# Mutational analysis of a nanobody against a DUF6578 domain-containing protein

The target is a DUF6578 domain-containing protein: MTVEIVVGGWEHECCGPEIRLNDIVRWDVRAGADGVRHATHHQVEDVSGTVRGRVAELALLDQATGGRIPIDRVPSGGALVGNQAADDPMVTRLDTGETVRLSGAAQFLVCVQPG

The starting nanobody, numbered sequentially along its chain, is: QVQLVESGGGLVQTGGSLRLSCAASGRTFSLKVMGWFRQAPGKEREFVSSIELSDGTTFYANSVKGRFTISRDNAKNTVYLQMNSLKAEDTAVYYCAAGPGSRVIVNRGNGYVYWGQGTQVTVSS

The predicted pose of the binder on its target:
């Protein structure tokens, strides 16, 4: 069973790392107002749990439709906002093969296989 | 604010064993995860193993599963890597790493804030 975690916003823009498929993560999460898990490293008093496992899927969230666009990677926060970063804000849509440039407004879903 | 000191490296024959130690000092109460990475000459640093300090949950690279065991002694702020059935491809500098654990990519080293200076392991035939 996969666990779904939202990544984005100011915490990711500040200092969030690039995330790749098959990364092994150990992340603190908080419950957002929507009841969905959000990765956090600055809101430690709001942590509701820890998620550990392998990144099995990555998606760009389409806030207007609630849909998910499968992508090959999540850019680092620095890449998304134009700060110095080792990576870039380009992602490949896995459903189309199209390369898309993203910005700091983007939000992502990270699906983790526990264990 | 945290210092990591590795020890236990050395020269060993293929099939042999070594035990590495990593002692943490300083503000260690903030640490939640510790682990080992290694780097052979001309290669990128690669993940070996890590352990959650609170509950002992472990992770291993596929290349070392069944041969290496990570363990902890929280009273001494020390983790160990028992390396058995050593192969020539295990030759590398082994680095201890540690961090607060809040947002760690275990197998790429992101979120490990503190790093040791490394200890050489050489496996000869």
């Amino acid at each position: 069973m996969t666990v779904e975690i939202v990544v984005g916003g100011w915490e990711h823009e500040c200092c969030g790392p690039e995330i790749r498929l098959n990364d092994i993560v150990r992340w603190d999460v908080r419950a957002g107002a929507d009841g969905v898990r959000h990765a956090t490293h600055h809101q430690v008093e709001d942590v509701s749990g820890t998620v550990r496992g392998r990144v099995a899927e990555l998606a760009l969230l389409d806030q207007a439709t609630g849909g998910r666009i499968p992508i090959d990677r999540v850019p680092s926060g620095g890449a998304l906002v134009g700060n110095q970063a080792a990576d870039d804000p380009m992602v490949t849509r896995l459903d189309t093969g199209e390369t898309v440039r993203l910005s700091g407004a983007a939000q992502f879903l990270v699906c983790v296989q526990p264990g | 604010q945290v210092q990591l000191v590795e020890s236990g490296g050395g020269l060993v024959q293929t099939g042999g064993s070594l035990r590495l130690s990593c002692a943490a000092s300083g503000r260690t109460f903030s640490l939640k995860v510790m682990g080992w990475f290694r780097q052979a000459p001309g290669k990128e640093r690669e993940f070996v193993s890590s352990i959650e300090l609170s509950d002992g949950t472990t992770f291993y690279a596929n290349s070392v599963k069944g041969r290496f065991t990570i363990s902890r002694d929280n009273a001494k702020n020390t983790v160990y890597l028992q390396m058995n059935s050593l192969k020539a491809e295990d030759t590398a500098v082994y680095y201890c790493a540690a961090g607060p654990g809040s947002r760690v990519i275990v197998n790429r080293g992101n979120g490990y804030v503190y790093w040791g200076q490394g200890t050489q392991v050489t496996v000869s035939s």

All structures and outcomes here are computed predictions, untested by experiment.

## Round 1: arginine 103 to valine

As a variant of the starting template, the nanobody with arginine 103 to valine is predicted to be a weaker binder. In CDR3, Arg103 hydrogen-bonds to target His12 and lies against Pro17, Trp27, Ala39 and His41. Valine no longer reaches His12 or Ala39, suggesting that it is too short for this site. Arginine stays.

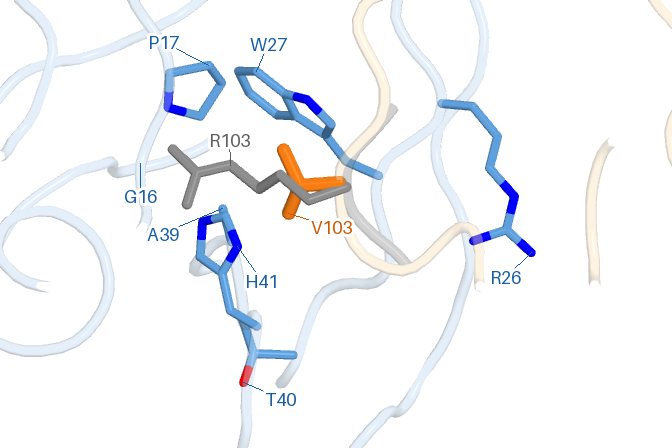
Arginine 103 to valine, with the old side chain gray, the new one orange, and target residues including Pro17, Trp27 and His41 blue. Throughout, dashed lines are the polar contacts of just the one model drawn; the text counts only contacts that most of the models share.

## Round 2: serine 102 to threonine, arginine 108 to lysine

If serine 102 is changed to threonine and arginine 108 to lysine, binding is expected to be far poorer. Ser102 pairs its backbone with target Asp28, while Arg108 forms a salt bridge with target Asp23 and hydrogen-bonds to the Glu18 backbone. Although both mutations are conservative, the variant cannot be placed confidently on the target. Their effects are inseparable, and neither is kept.

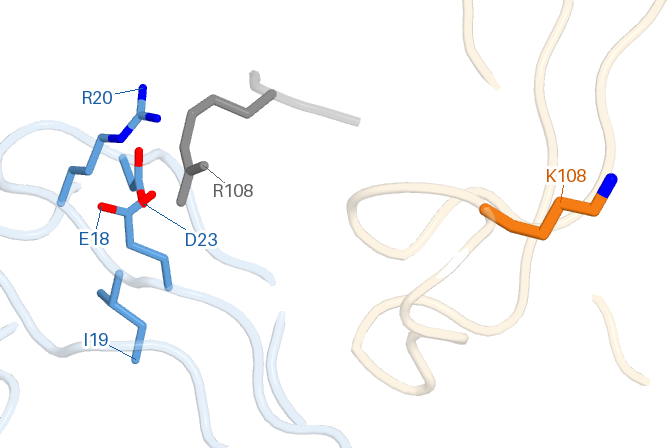
Arginine 108 to lysine, overlaid on the template's pose near target Glu18, Arg20 and Asp23.

## Round 3: phenylalanine 59 to glutamate

With phenylalanine 59 to glutamate introduced, the predicted affinity rises. In CDR2, Phe59 rests on target Ile24 and Arg52, whereas glutamate retains only Ile24. A negative charge may suit the neighbourhood of Arg52, but no new salt bridge appears, so the contacts leave the gain unexplained. Glu59 enters the template.

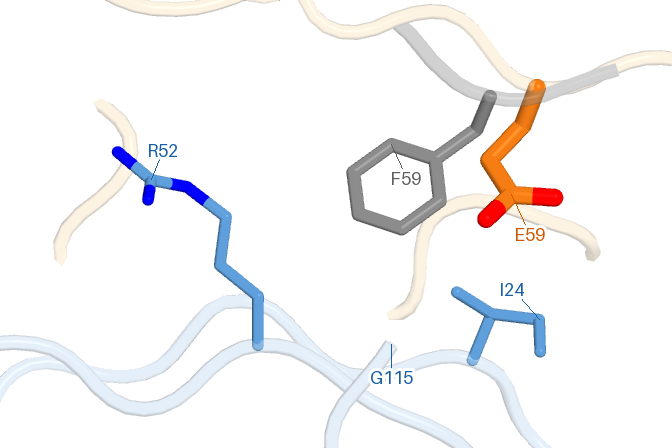
Phenylalanine 59 to glutamate, beside target Ile24 and Arg52.

## Round 4: glycine 101 to alanine

The variant carrying glycine 101 to alanine is modelled as a looser binder than the template. The Gly101 backbone hydrogen-bonds to target Arg26, which alanine only grazes. The bond may depend on a backbone conformation that glycine adopts more easily. The template is unchanged.

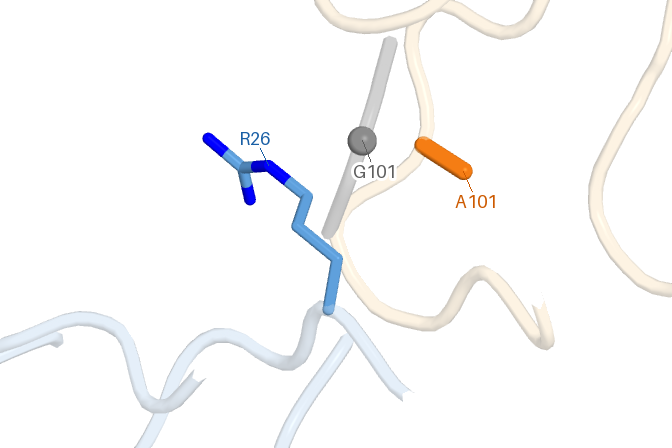
Glycine 101 to alanine, beside target Arg26.

## Round 5: arginine 108 to glutamate

Binding after mutating arginine 108 to glutamate is predicted to be sharply reduced. Arg108 engages target Asp23 and the Glu18 backbone, and lies against Arg20 despite their like charges. The variant has no reliable bound arrangement. Glutamate might complement Arg20, but placing an acid beside Asp23 probably costs far more, and the mutation is dropped.

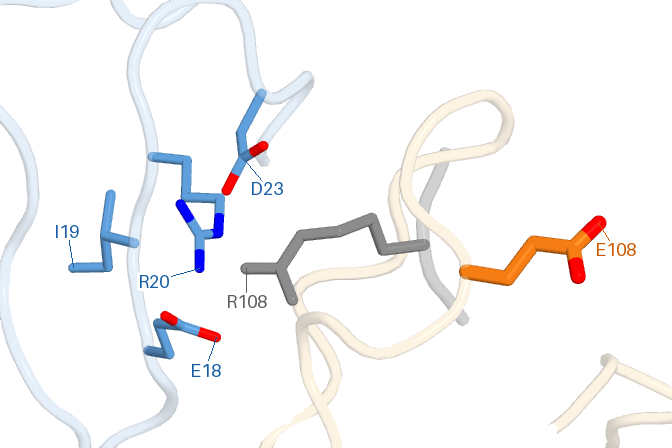
Arginine 108 to glutamate, with target Glu18, Arg20 and Asp23.

## Round 6: glutamate 59 to tryptophan, valine 106 to isoleucine

Computed affinity following glutamate 59 to tryptophan and valine 106 to isoleucine turns out higher. Trp59 covers target Arg52 as well as Ile24. Ile106 preserves valine's backbone pairing and packing with target Ile24 and also reaches Arg26.

Elsewhere, binder Glu52 stops packing against target Arg52, and binder Arg103 loses its bond to His12. The larger side chains plausibly compensate by burying more surface, though neither can be credited alone. Both join the template.

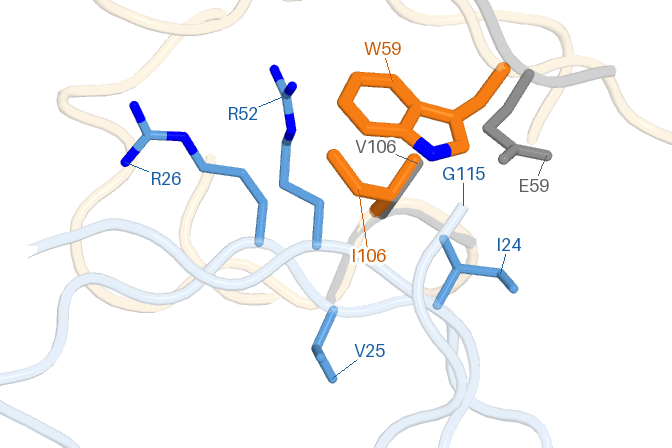
Glutamate 59 to tryptophan and valine 106 to isoleucine, with target Ile24, Arg26 and Arg52.

## Round 7: serine 102 to glutamine, isoleucine 106 to tryptophan

As a variant of the template, the design with serine 102 to glutamine and isoleucine 106 to tryptophan is predicted to be a much weaker binder. Ser102 and Ile106 pair their backbones with a target strand, at Asp28 and Ile24 respectively. No convincing complex emerges after the change, perhaps because extra bulk obstructs this close approach. Both mutations are discarded.

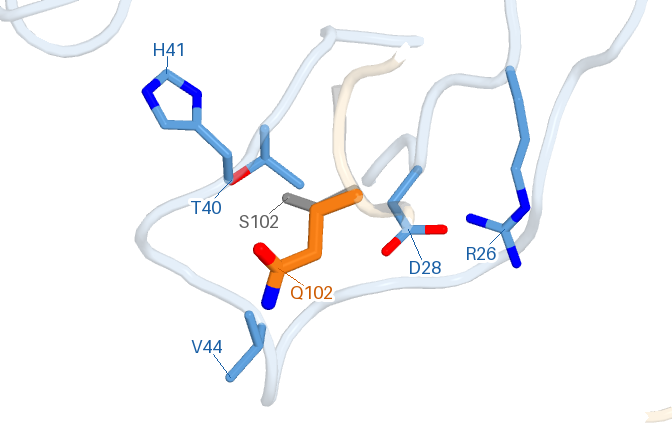
Serine 102 to glutamine, near target Arg26, Asp28 and His41.

## Round 8: tryptophan 59 to phenylalanine, asparagine 107 to phenylalanine

If tryptophan 59 and asparagine 107 are each changed to phenylalanine, binding is expected to be poorer. Phe59 still meets target Ile24 and Arg52. Phe107 also touches Ile24 but cannot replace asparagine's hydrogen bond to its backbone, and binder Ile106 loses contact with target Arg26. These losses may outweigh a bond gained between the binder's Val104 backbone and target Trp27. The template stands.

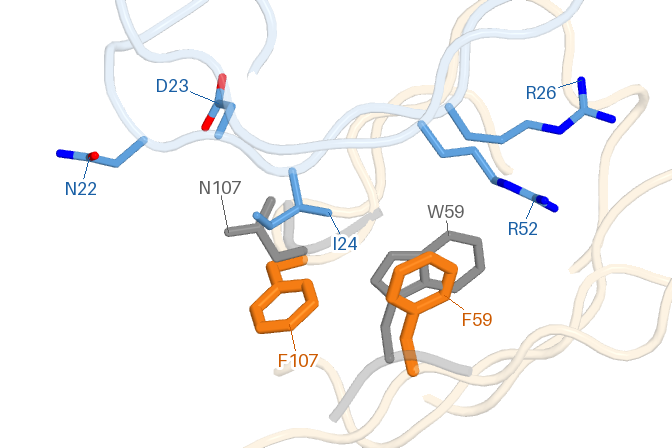
Tryptophan 59 and asparagine 107 to phenylalanine, with target Asp23, Ile24 and Arg52.

## Round 9: tryptophan 59 to phenylalanine, arginine 103 to lysine

With tryptophan 59 to phenylalanine and arginine 103 to lysine introduced, the predicted affinity falls steeply. Binder positions 57 and 59 both lose their packing against target Arg52. Lys103 keeps target Trp27 and His41 as neighbours, but trades Ala39 for Pro17 and lacks the hydrogen bond that Arg103 now makes to His41. Charge alone may be insufficient here, although either mutation could be responsible. Neither is retained.

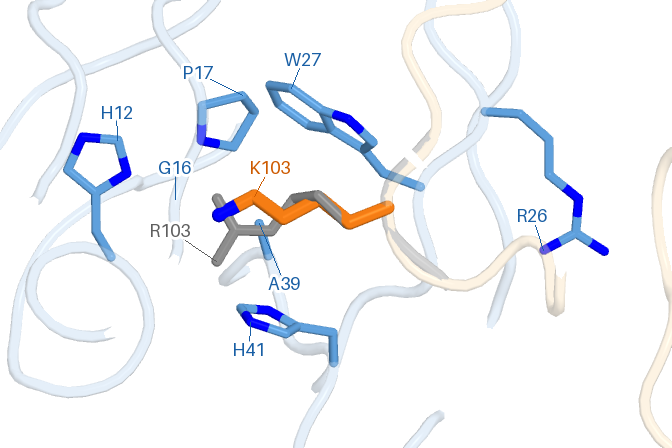
Arginine 103 to lysine, among target Pro17, Trp27, Ala39 and His41.

## Round 10: glycine 101 to tyrosine, serine 102 to aspartate

The variant combining glycine 101 to tyrosine and serine 102 to aspartate is modelled as a looser binder. Tyr101 leans on target Arg26 without glycine's hydrogen bond. Asp102 leaves target Asp28, possibly through charge repulsion, and only brushes His41.

Binder Val104 also loses its backbone pairing with Arg26, suggesting that CDR3 partly peels off the strand. New contacts, including a bond from binder Asn107 to the target's Asn22 backbone, apparently do not compensate, and the variant is set aside.

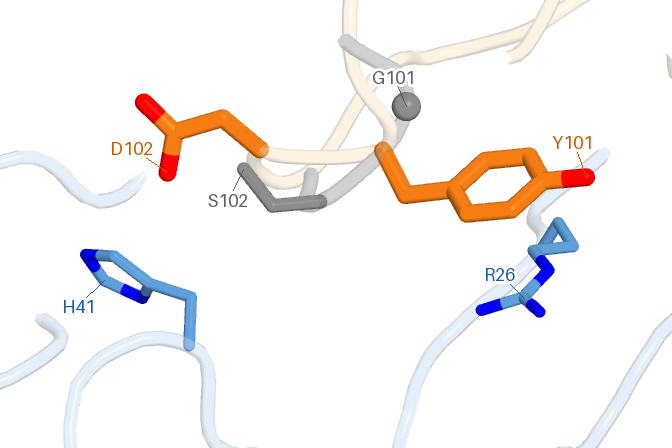
Glycine 101 to tyrosine and serine 102 to aspartate near target Arg26 and His41, with the template overlaid on the new pose.

## Round 11: isoleucine 106 to glutamine

Binding after mutating isoleucine 106 to glutamine is predicted to be greatly reduced. Ile106 sits against target Ile24 and Arg26, whereas the variant finds no dependable placement. Since valine and isoleucine both fit here, a nonpolar, beta-branched side chain probably supports both the packing and the strand geometry. Isoleucine remains.

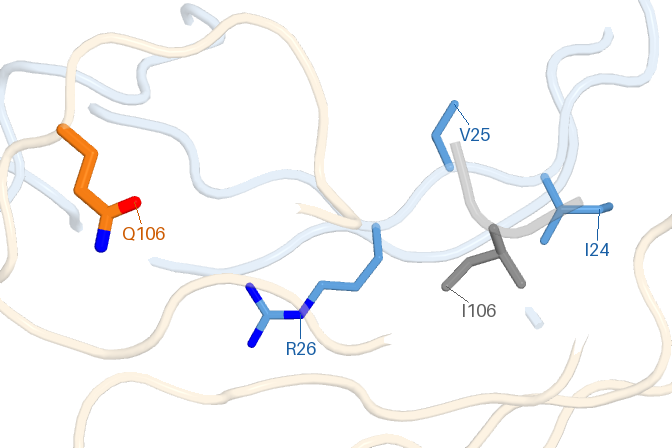
Isoleucine 106 to glutamine, overlaid on the template's pose beside target Ile24, Val25 and Arg26.

## Round 12: arginine 108 to glutamine, asparagine 110 to serine

Computed affinity following arginine 108 to glutamine and asparagine 110 to serine turns out lower. Gln108 replaces the like-charge encounter at target Arg20 with a hydrogen bond, but gives up Asp23 and Glu18. Ser110 scarcely reaches target Pro17, on which Asn110 rests. Relieving the repulsion seems not to repay these losses, and neither mutation is adopted.

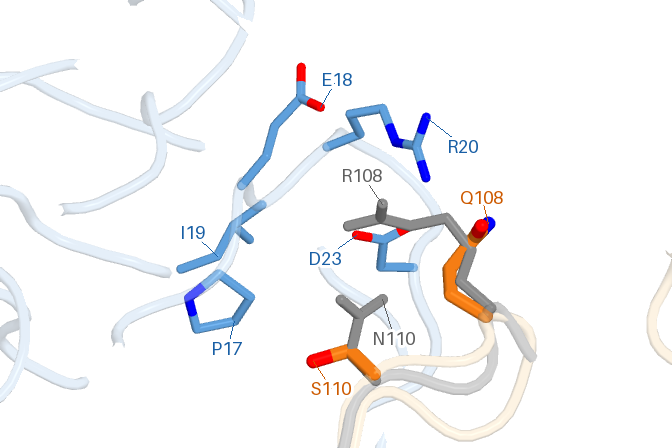
Arginine 108 to glutamine and asparagine 110 to serine, with target Pro17, Arg20 and Asp23.

## Round 13: glycine 101 to tyrosine, arginine 108 to serine

As a variant of the template, the design with glycine 101 to tyrosine and arginine 108 to serine is predicted to be a far weaker binder. Neither new residue holds a consistent contact, so their predecessors' bonds to target Arg26, Glu18 and Asp23 disappear. The binding stretch of CDR3 is probably loosened near both ends. The template is retained.

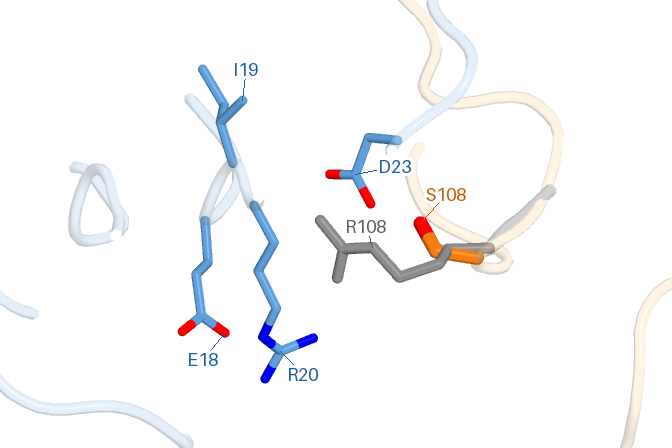
Arginine 108 to serine, with target Glu18, Arg20 and Asp23.

## Round 14: glutamate 52 to glutamine, isoleucine 105 to lysine

If glutamate 52 is changed to glutamine and isoleucine 105 to lysine, binding is expected to be much poorer. Binder Glu52 forms salt bridges with target Arg26 and Arg52, and Ile105 nestles against target Pro17 and Asp23. The variant's position on the target is uncertain. Removing the acid or putting charge into a packed site could each account for this, and both mutations are dropped.

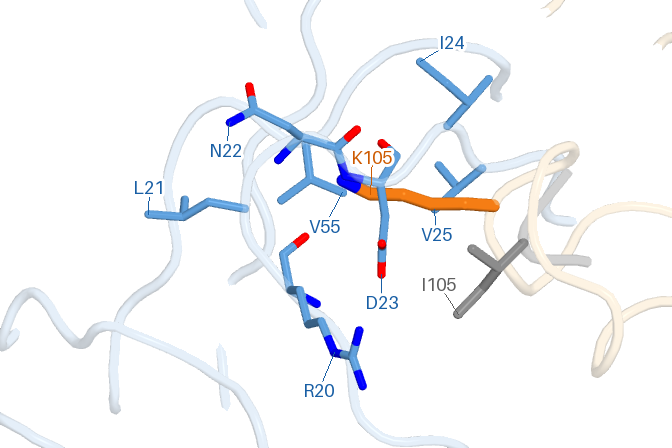
Isoleucine 105 to lysine, overlaid on the template's pose near target Arg20, Asp23 and Val25.

## Round 15: threonine 57 to serine, valine 104 to glycine

With threonine 57 to serine and valine 104 to glycine introduced, the predicted affinity falls sharply. Thr57 hydrogen-bonds to and presses against target Arg52, which serine hardly contacts. Gly104 keeps the backbone pairing with target Arg26 and adds a bond to Trp27, yet binder Ser102 and Arg103 lose their packing against target Asp28 and Trp27 respectively. A more flexible CDR3 and a slacker CDR2 contact may both contribute. Neither mutation is kept.

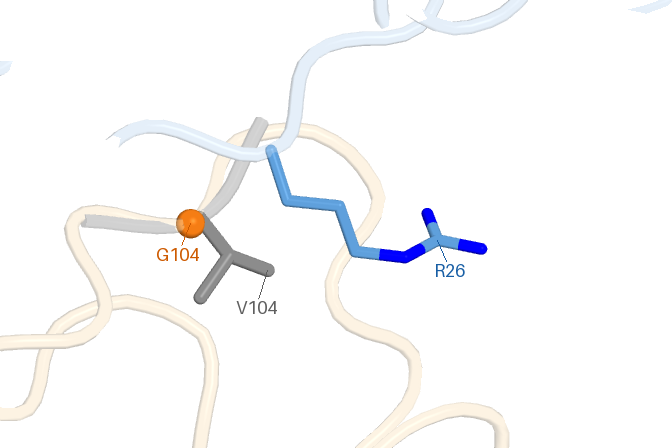
Valine 104 to glycine, beside target Arg26.

## Round 16: isoleucine 105 to lysine

The variant carrying only isoleucine 105 to lysine is modelled as a far looser binder. In place of isoleucine's packing against target Pro17 and Asp23, there is no well-defined complex. This mutation is therefore sufficient for a loss like that of round 14. Despite the nearby acid, the site appears to need a hydrophobic residue, and Ile105 stays.

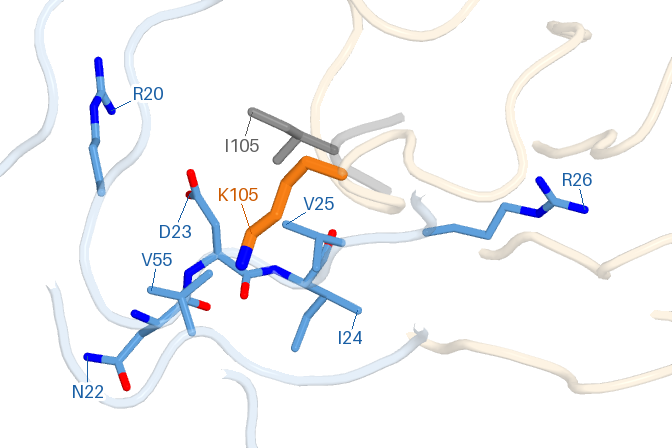
Isoleucine 105 to lysine, superimposed on the template's pose with target Asp23, Ile24 and Val25.

## Round 17: tryptophan 59 to phenylalanine, arginine 108 to asparagine

Binding after mutating tryptophan 59 to phenylalanine and arginine 108 to asparagine is predicted to be severely reduced. The variant cannot be positioned with confidence. Asparagine cannot reproduce arginine's salt bridge with target Asp23, and the smaller ring may cover target Ile24 and Arg52 less well. Their shares are unresolved, and neither mutation is carried forward.

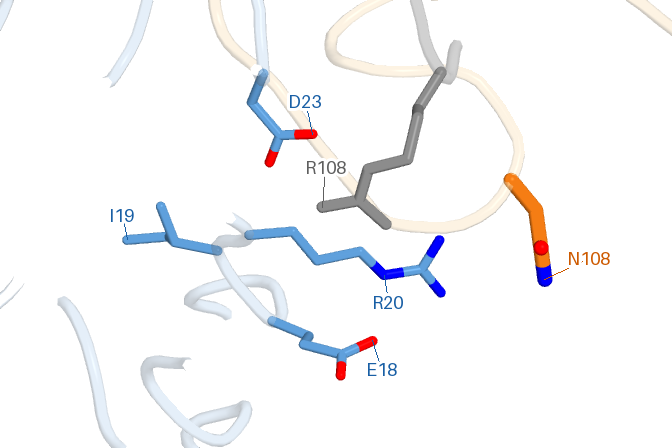
Arginine 108 to asparagine, overlaid on the template's pose near target Glu18, Arg20 and Asp23.

## The resulting design and the target's preferences

The best design comes from round 6 and differs from the start by phenylalanine 59 to tryptophan and valine 106 to isoleucine. It is predicted to bind far better than the starting nanobody, with moderate confidence in the modelled interface.

Its sequence is: QVQLVESGGGLVQTGGSLRLSCAASGRTFSLKVMGWFRQAPGKEREFVSSIELSDGTTWYANSVKGRFTISRDNAKNTVYLQMNSLKAEDTAVYYCAAGPGSRVIINRGNGYVYWGQGTQVTVSS

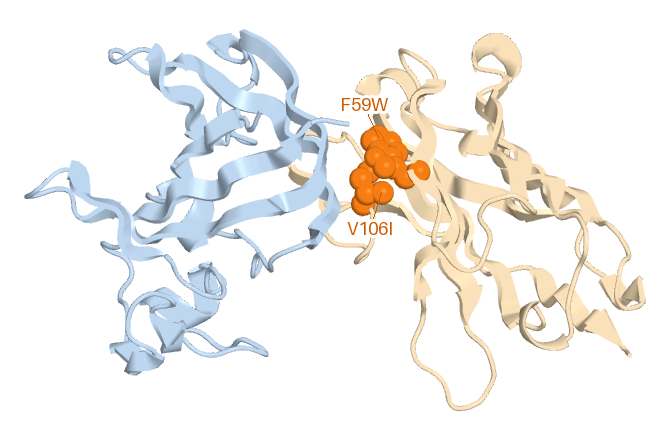
The whole final complex, with the target pale blue, the binder pale orange, and the changed side chains Trp59 and Ile106 as orange spheres.

The predictions favor a CDR3 whose backbone pairs, through Ser102, Val104 and Ile106, with target Asp28, Arg26 and Ile24. They prefer glycine at 101, a hydrophobic residue at 105 and a branched aliphatic one at 106. Arginine is favored at 103, against target Trp27, Ala39 and His41, and at 108, where it bridges to target Asp23. Ser102, Val104, Asn107 and Asn110 also seem worth keeping, though that evidence comes only from paired mutations.

In CDR2, the favored design meets target Arg52 with acidic Glu52 and Asp55, hydrogen-bonding Thr57 and the broad ring of Trp59. Position 59 allows some freedom, since glutamate also outperforms phenylalanine there. The predictions argue against lysine at 105, a polar residue at 106, replacing either interface arginine, and adding bulk where CDR3 runs close to the target strand at 101 and 102.